Designing a minibinder against NIF3

The target was NGG1p interacting factor NIF3 from Candidatus Gottesmanbacteria.

Target sequence: MKFKFFVYCPDDKKLINQIIKVASAYGAGFYGNYSHVAFITHGEGNWKSEKGAQPHLGKVGQETHAPVAKIEMTCPAEKIKQIVKAIKKIHPWEQVDIEFIQLEE

Starting binder sequence: GEEEKEFYEKLKEALKKAEETGDLEDAEEVADMFLEKSVEFDFPFPDLHLQLVEAKHDGDVEGMLKTLREIVEAIKEYLGL

In silico complex, binder last:
């Protein structure tokens, strides 16, 4: 059973490549004879850091608009927990938003 | 705990054998041992973790072995051994 997942991060080419490499080391991004398969979307993120947050970018109490990338990869269901832990280990944000959608066939 | 110490000894022995052969497959095997347990035991070495992943990605045997030596020392210090 396969999942598609989405990782959001600062729009930093080095970091994007590191996340892809880390995820691939735990089984993400394999398709036939290809590895490190990912689709990257570049856009803008929007958030407000509330009291108690320790933001990587921006200030508590202020709305932040910043370049954000969305990384899309696939993985086997049994690798999800390892991939999440591995990405979070190297990701700069306090809260890492990783979303999963189950794929049919 | 006892599981982390046992892993440290196993990793150290596997690294010694990989250094003797210098083979890519042996270095990758030791790298994979660490990568699995790093997540399982939540070892706090993000820079070394990344460095190892990058060396493995590039097929850089010397880079993997060098990084794994640093990892063994980091685990030793972390566990107080």
């Amino acid at each position: 059973m396969k999942f598609k997942f989405f990782v959001y991060c600062p729009d930093d080419k080095k970091l994007i490549n590191q996340i892809i490499k880390v995820a691939s080391a735990y089984g993400a991004g394999f398709y036939g004879n290809y590895s490190h398969v990912a689709f990257i979307t570049h856009g803008e993120g929007n958030w407000k850091s509330e009291k108690g947050a320790q933001p990587h970018l921006g200030k508590v109490g202020q709305e932040t608009h910043a370049p954000v990338a969305k990384i899309e990869m696939t993985c086997p269901a049994e690798k999800i927990k390892q991939i999440v832990k591995a990405i979070k280990k190297i990701h700069p944000w306090e809260q890492v938003d990783i979303e999963f959608i189950q794929l049919e066939e | 705990g006892e599981e982390e110490k046992e892993f440290y000894e196993k990793l150290k022995e596997a690294l010694k054998k990989a250094e003797e052969t210098g083979d890519l497959e042996d270095a990758e095997e030791v790298a994979d041992m660490f990568l699995e347990k790093s997540v399982e035991f939540d070892f706090p070495f993000p820079d070394l973790h990344l460095q190892l992943v990058e060396a493995k990605h590039d097929g850089d045997v010397e880079g993997m072995l060098k990084t794994l030596r640093e990892i063994v020392e980091a685990i030793k210090e972390y566990l107080g051994l």

All structures and outcomes here were predicted rather than measured, and real binding may differ.

1. The first mutant carried L50F in helix 3 of the binder, where leucine rested against target Q18 and I90. It was predicted to bind far more weakly than the running best, the starting design. No reliable bound arrangement emerged, possibly because the aromatic ring was too bulky for this site.

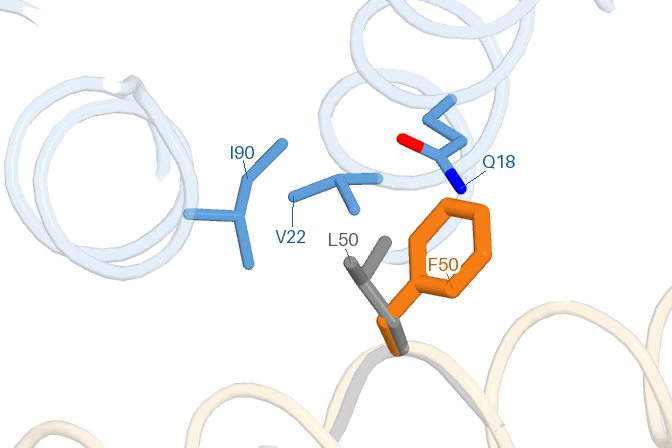
L50F is overlaid on the earlier pose near target Q18, V22 and I90, with the old side chain gray, the new one orange and target residues blue. Only one of the repeated predictions is pictured each time, with dashes for its possible hydrogen bonds; the text counts only contacts that most of the models share.

2. L50I replaced the same binder leucine, next to target Q18 and I90, with its isomer. Once it was introduced, the modelled binder became neither appreciably tighter nor weaker, and leucine was retained. Isoleucine met the same two residues, suggesting that the site accepted either aliphatic shape at this size.

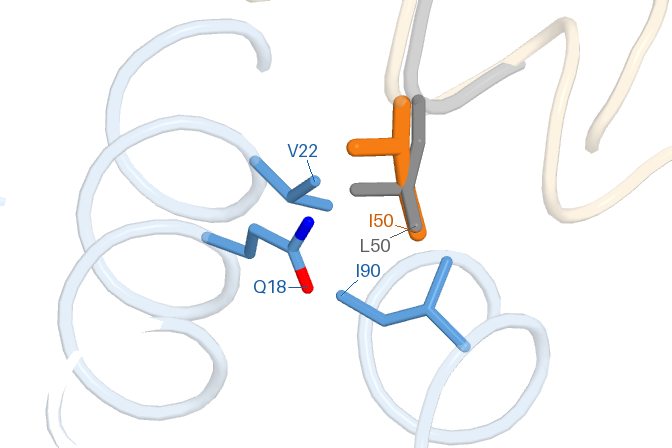
L50I is shown with target Q18, V22 and I90.

3. F43L altered a binder loop residue that made a backbone hydrogen bond to target K89. With it, the binder was predicted to grip the target about as well as before, and the replacement was not kept. The bond persisted, probably because it did not depend on the ring.

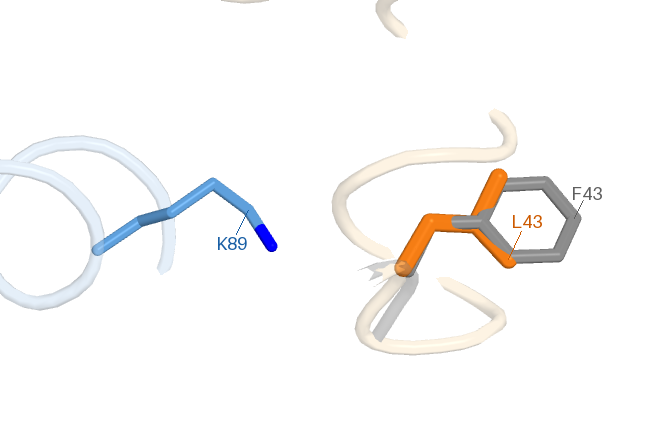
F43L is shown beside target K89.

4. L35M+E54D changed two binder helices. In helix 2, L35 lay against target Y26 and made a backbone hydrogen bond to it; in helix 3, E54 grazed target Q18 and K21. Incorporating the pair reduced predicted affinity. M35 kept both interactions and also reached target A25, while D54 formed a salt bridge with target K21. These added contacts did not explain the decline.

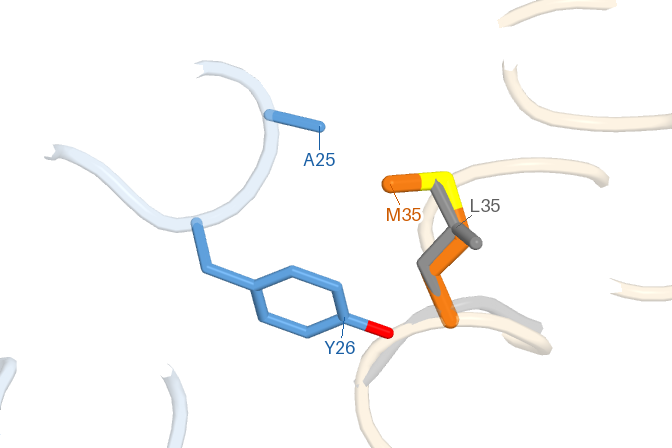
L35M is shown with target A25 and Y26.

5. H49V+V53Y altered binder helix 3. H49 had hydrogen-bonded to target Y26 and leaned on Y26 and K89, while V53 covered target K21, V22 and A25. With the running best as the baseline, the pair greatly lowered computed affinity. V49 only brushed target V22 and Y26, whereas Y53 met target K21, S24, A25 and H36, hydrogen-bonding to the last. Other contacts shifted too: binder E54 gained a salt bridge to target K21, but binder F43 lost its bond to target K89, and binder L50 left target I90. Shrinking one side chain while enlarging another may have changed how the helix sat.

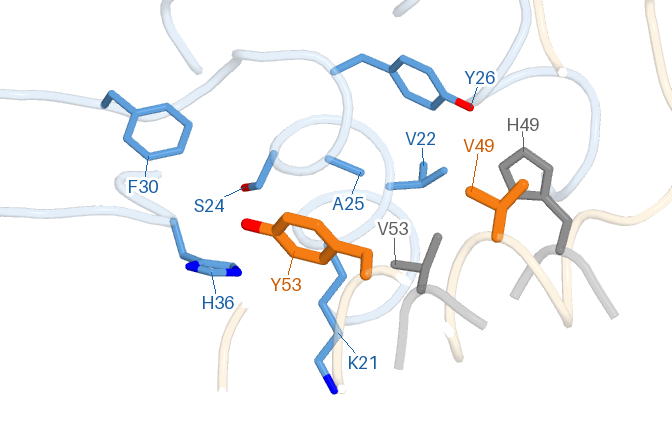
H49V+V53Y is shown with target K21, V22, S24, A25, Y26 and H36.

6. E36T+S38E replaced two residues of binder helix 2 that lightly touched target Y26 and K89, respectively. Against the running best, the prediction was much weaker binding. The mutant could not be placed reliably on the target, and the slight original contacts did not reveal which replacement was responsible.

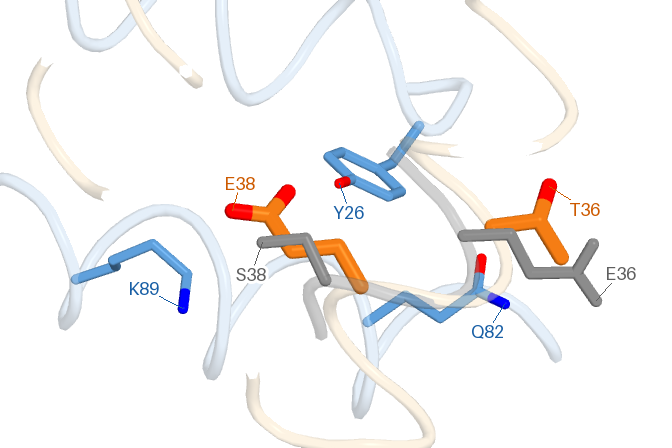
E36T+S38E is shown with target Y26, Q82 and K89.

7. E36R+V39A also fell in binder helix 2, where E36 skimmed target Y26 and V39 nestled against target Y26, K85 and A86. This mutant was predicted to bind far more weakly than the running best. Its position on the target was uncertain, and either the charge reversal or the loss of nonpolar bulk could have contributed.

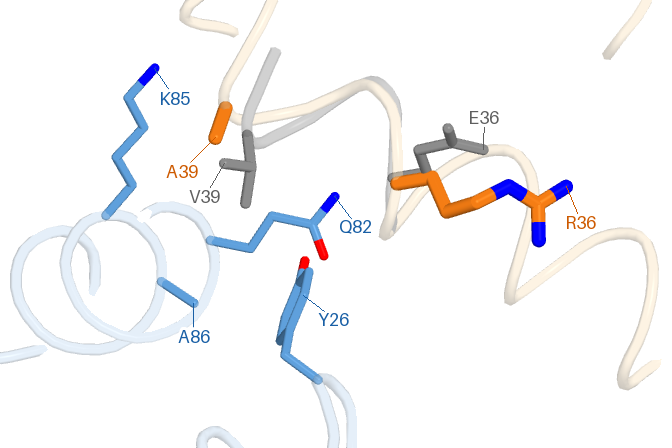
E36R+V39A is overlaid on the earlier pose near target Y26, Q82, K85 and A86.

8. S38T+E54G changed two peripheral binder residues, S38 near target K89 and E54 near target Q18 and K21. Once both were introduced, the design became a much weaker binder in the prediction, with no dependable complex. Glycine and, less severely, threonine are poor helix formers, so the pair may have destabilized helices 2 and 3.

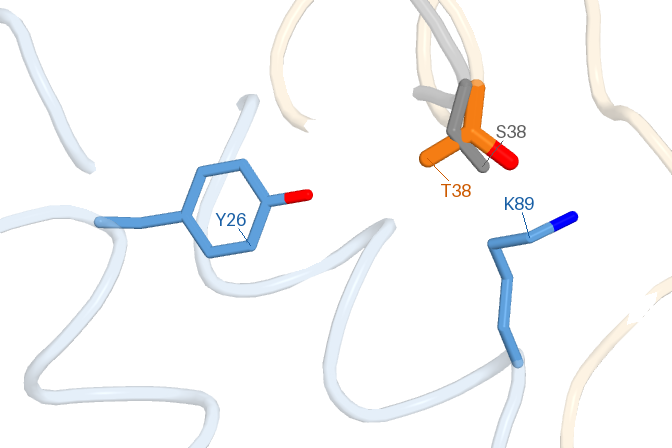
S38T is shown with target Y26 and K89.

9. V39A alone shortened the binder side chain lying against target Y26, K85 and A86. With it, the binder was expected to grip the target far worse, and no convincing complex formed. This replacement was thus damaging even without E36R, probably because alanine could not fill the space that valine occupied.

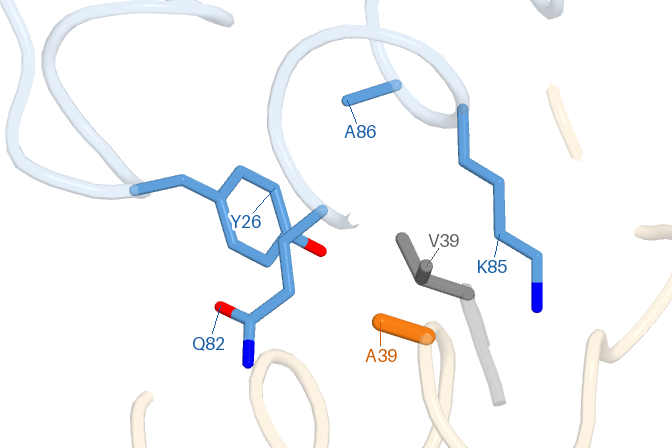
V39A is shown with target Y26, Q82, K85 and A86.

10. L35Q+V39W replaced two binder residues that both pressed against target Y26, with V39 also meeting K85 and A86. Incorporating them sharply reduced predicted affinity and left the binding mode unresolved. Tryptophan may have crowded the site, or glutamine may have been too polar beside the tyrosine ring; their effects were not separated.

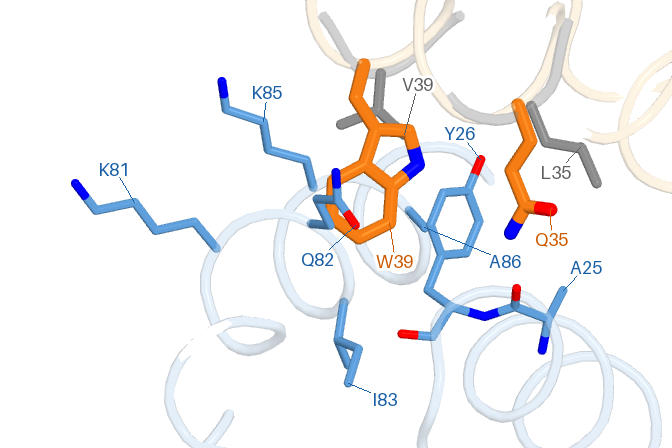
L35Q+V39W is overlaid on the earlier pose near target A25, Y26, Q82, K85 and A86.

11. S38Y+F43Y put tyrosines at two binder positions beside target K89, which S38 grazed and F43 held through a backbone hydrogen bond. Relative to the running best, the pair lowered computed affinity severely, and no trustworthy placement resulted. Because position 43 had tolerated leucine, crowding at 38 seemed the likelier cause, although neither tyrosine was tested alone.

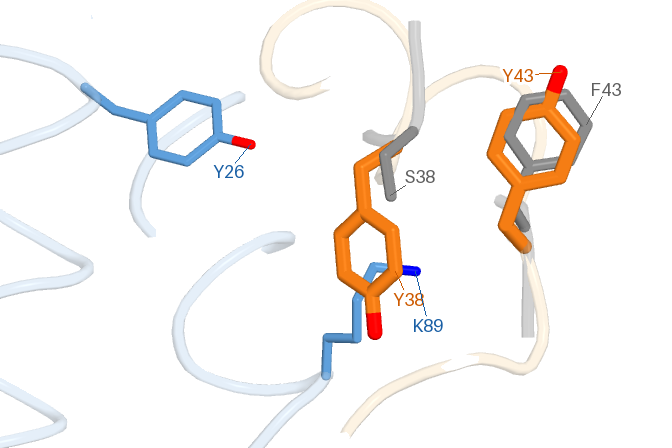
S38Y+F43Y is overlaid on the earlier pose near target Y26 and K89.

12. S38K+L50I changed binder S38, just within reach of target K89, and binder L50, against target Q18 and I90. Compared with the running best, modelled binding was far weaker, with no well-defined complex. Since L50I alone had been roughly neutral, suspicion fell on the new lysine, whose positive charge could repel target K89.

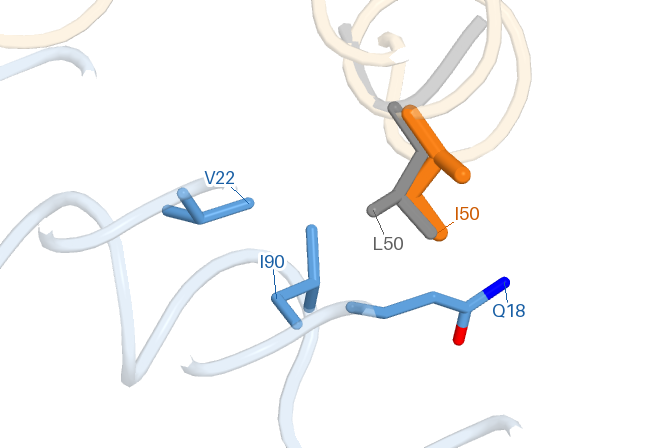
L50I is overlaid on the earlier pose near target Q18, V22 and I90.

13. E36R alone reversed the charge of a binder residue that scarcely touched target Y26. This mutant was predicted to bind far more weakly than the running best and had no reliable placement. So slight a contact did not explain the loss, though added positive charge may have suited the lysine-rich target surface poorly.

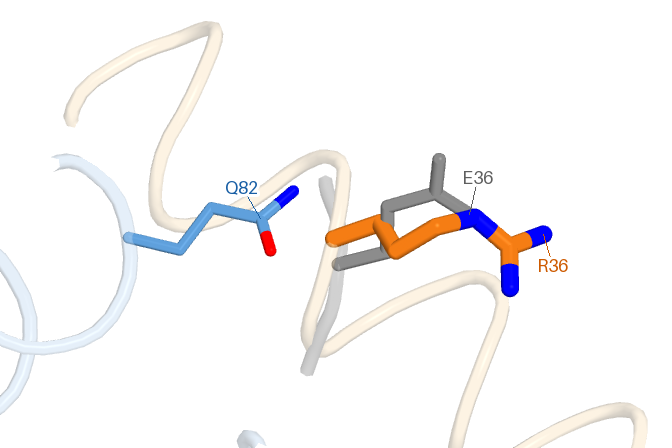
E36R is shown with target Q82.

14. L35R+D42N replaced binder L35, which lay on target Y26, and the binder loop residue D42, which formed a salt bridge with target K89. Once these were introduced, the modelled binder became much weaker, and its docking was uncertain. The pair put a charge into a hydrophobic contact and neutralized one partner of an ion pair; either could have been costly.

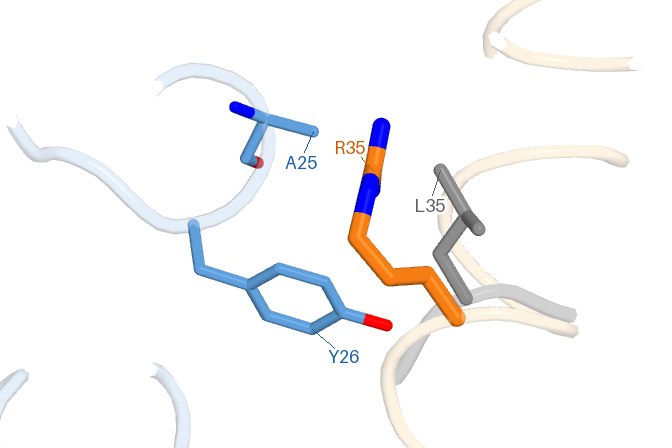
L35R is overlaid on the earlier pose near target A25 and Y26.

15. H49F+H57S was made in helix 3 of the starting binder, still the running best. H49 touched target Y26 and K89, hydrogen-bonding to Y26, and H57 rested on target K21 and H36. With these replacements, the binder was predicted to grip the target better, and it became the running best. F49 gave up the hydrogen bond but settled among target V22, Y26, A86, K89 and I90. S57 kept its neighbors and added a hydrogen bond to target H36, while binder P46 lost contact with target K89. Fuller packing of a largely nonpolar patch, the new bond, or both may have supplied the gain.

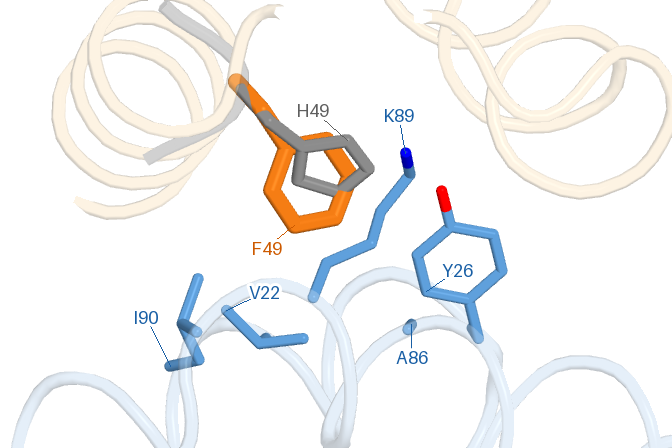
H49F is shown with target V22, Y26, A86, K89 and I90.

16. S38D was added to the H49F+H57S binder, in which S38 only brushed target Y26 and K89. Incorporating it boosted predicted affinity, and it was kept. D38 formed a salt bridge with target K89, a likely source of the gain. Nearby, binder D42 came against target K85, and binder V39 exchanged its packing against target K85 and A86 for a backbone hydrogen bond to K85. Glutamate at 38 had fared poorly in mutant 6, perhaps because of its extra length or the accompanying E36T.

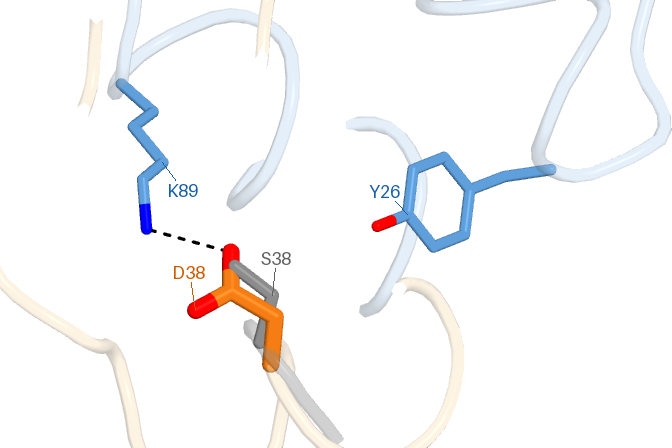
S38D is shown with target Y26 and K89.

The best design overall carried S38D+H49F+H57S. It was predicted to bind far better than the starting design, with a confidently modelled interface.

Final binder sequence: GEEEKEFYEKLKEALKKAEETGDLEDAEEVADMFLEKDVEFDFPFPDLFLQLVEAKSDGDVEGMLKTLREIVEAIKEYLGL

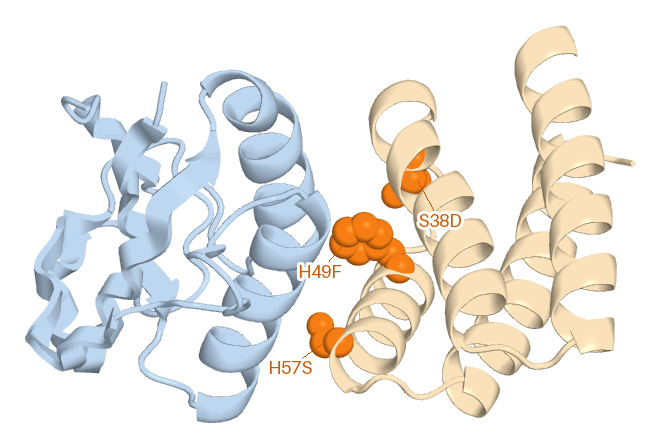
The final complex is shown with the target pale blue, the binder pale orange and the side chains changed by S38D+H49F+H57S as orange spheres.

The predictions favored a binder with a nonpolar center: L35 and V39 against target Y26, F49 between target Y26 and I90, leucine or isoleucine at 50 against target Q18 and I90, and V53 over target K21, V22 and A25. Around it, they favored acidic and small polar residues. Binder D38 and D42 paired with target K89, and binder D58 with target K21, while binder E54 and S57 hydrogen-bonded to target Q18 and H36, respectively. Binder position 43 made a backbone bond and accepted phenylalanine or leucine.

The clearest things to avoid in the binder were alanine at 39, phenylalanine at 50, arginine at 36 and, probably, lysine at 38. Polar residues at 35, large aromatics at 38, 39 or 53, and glycine at 54 were disfavored only in paired replacements, so the case against each was less certain.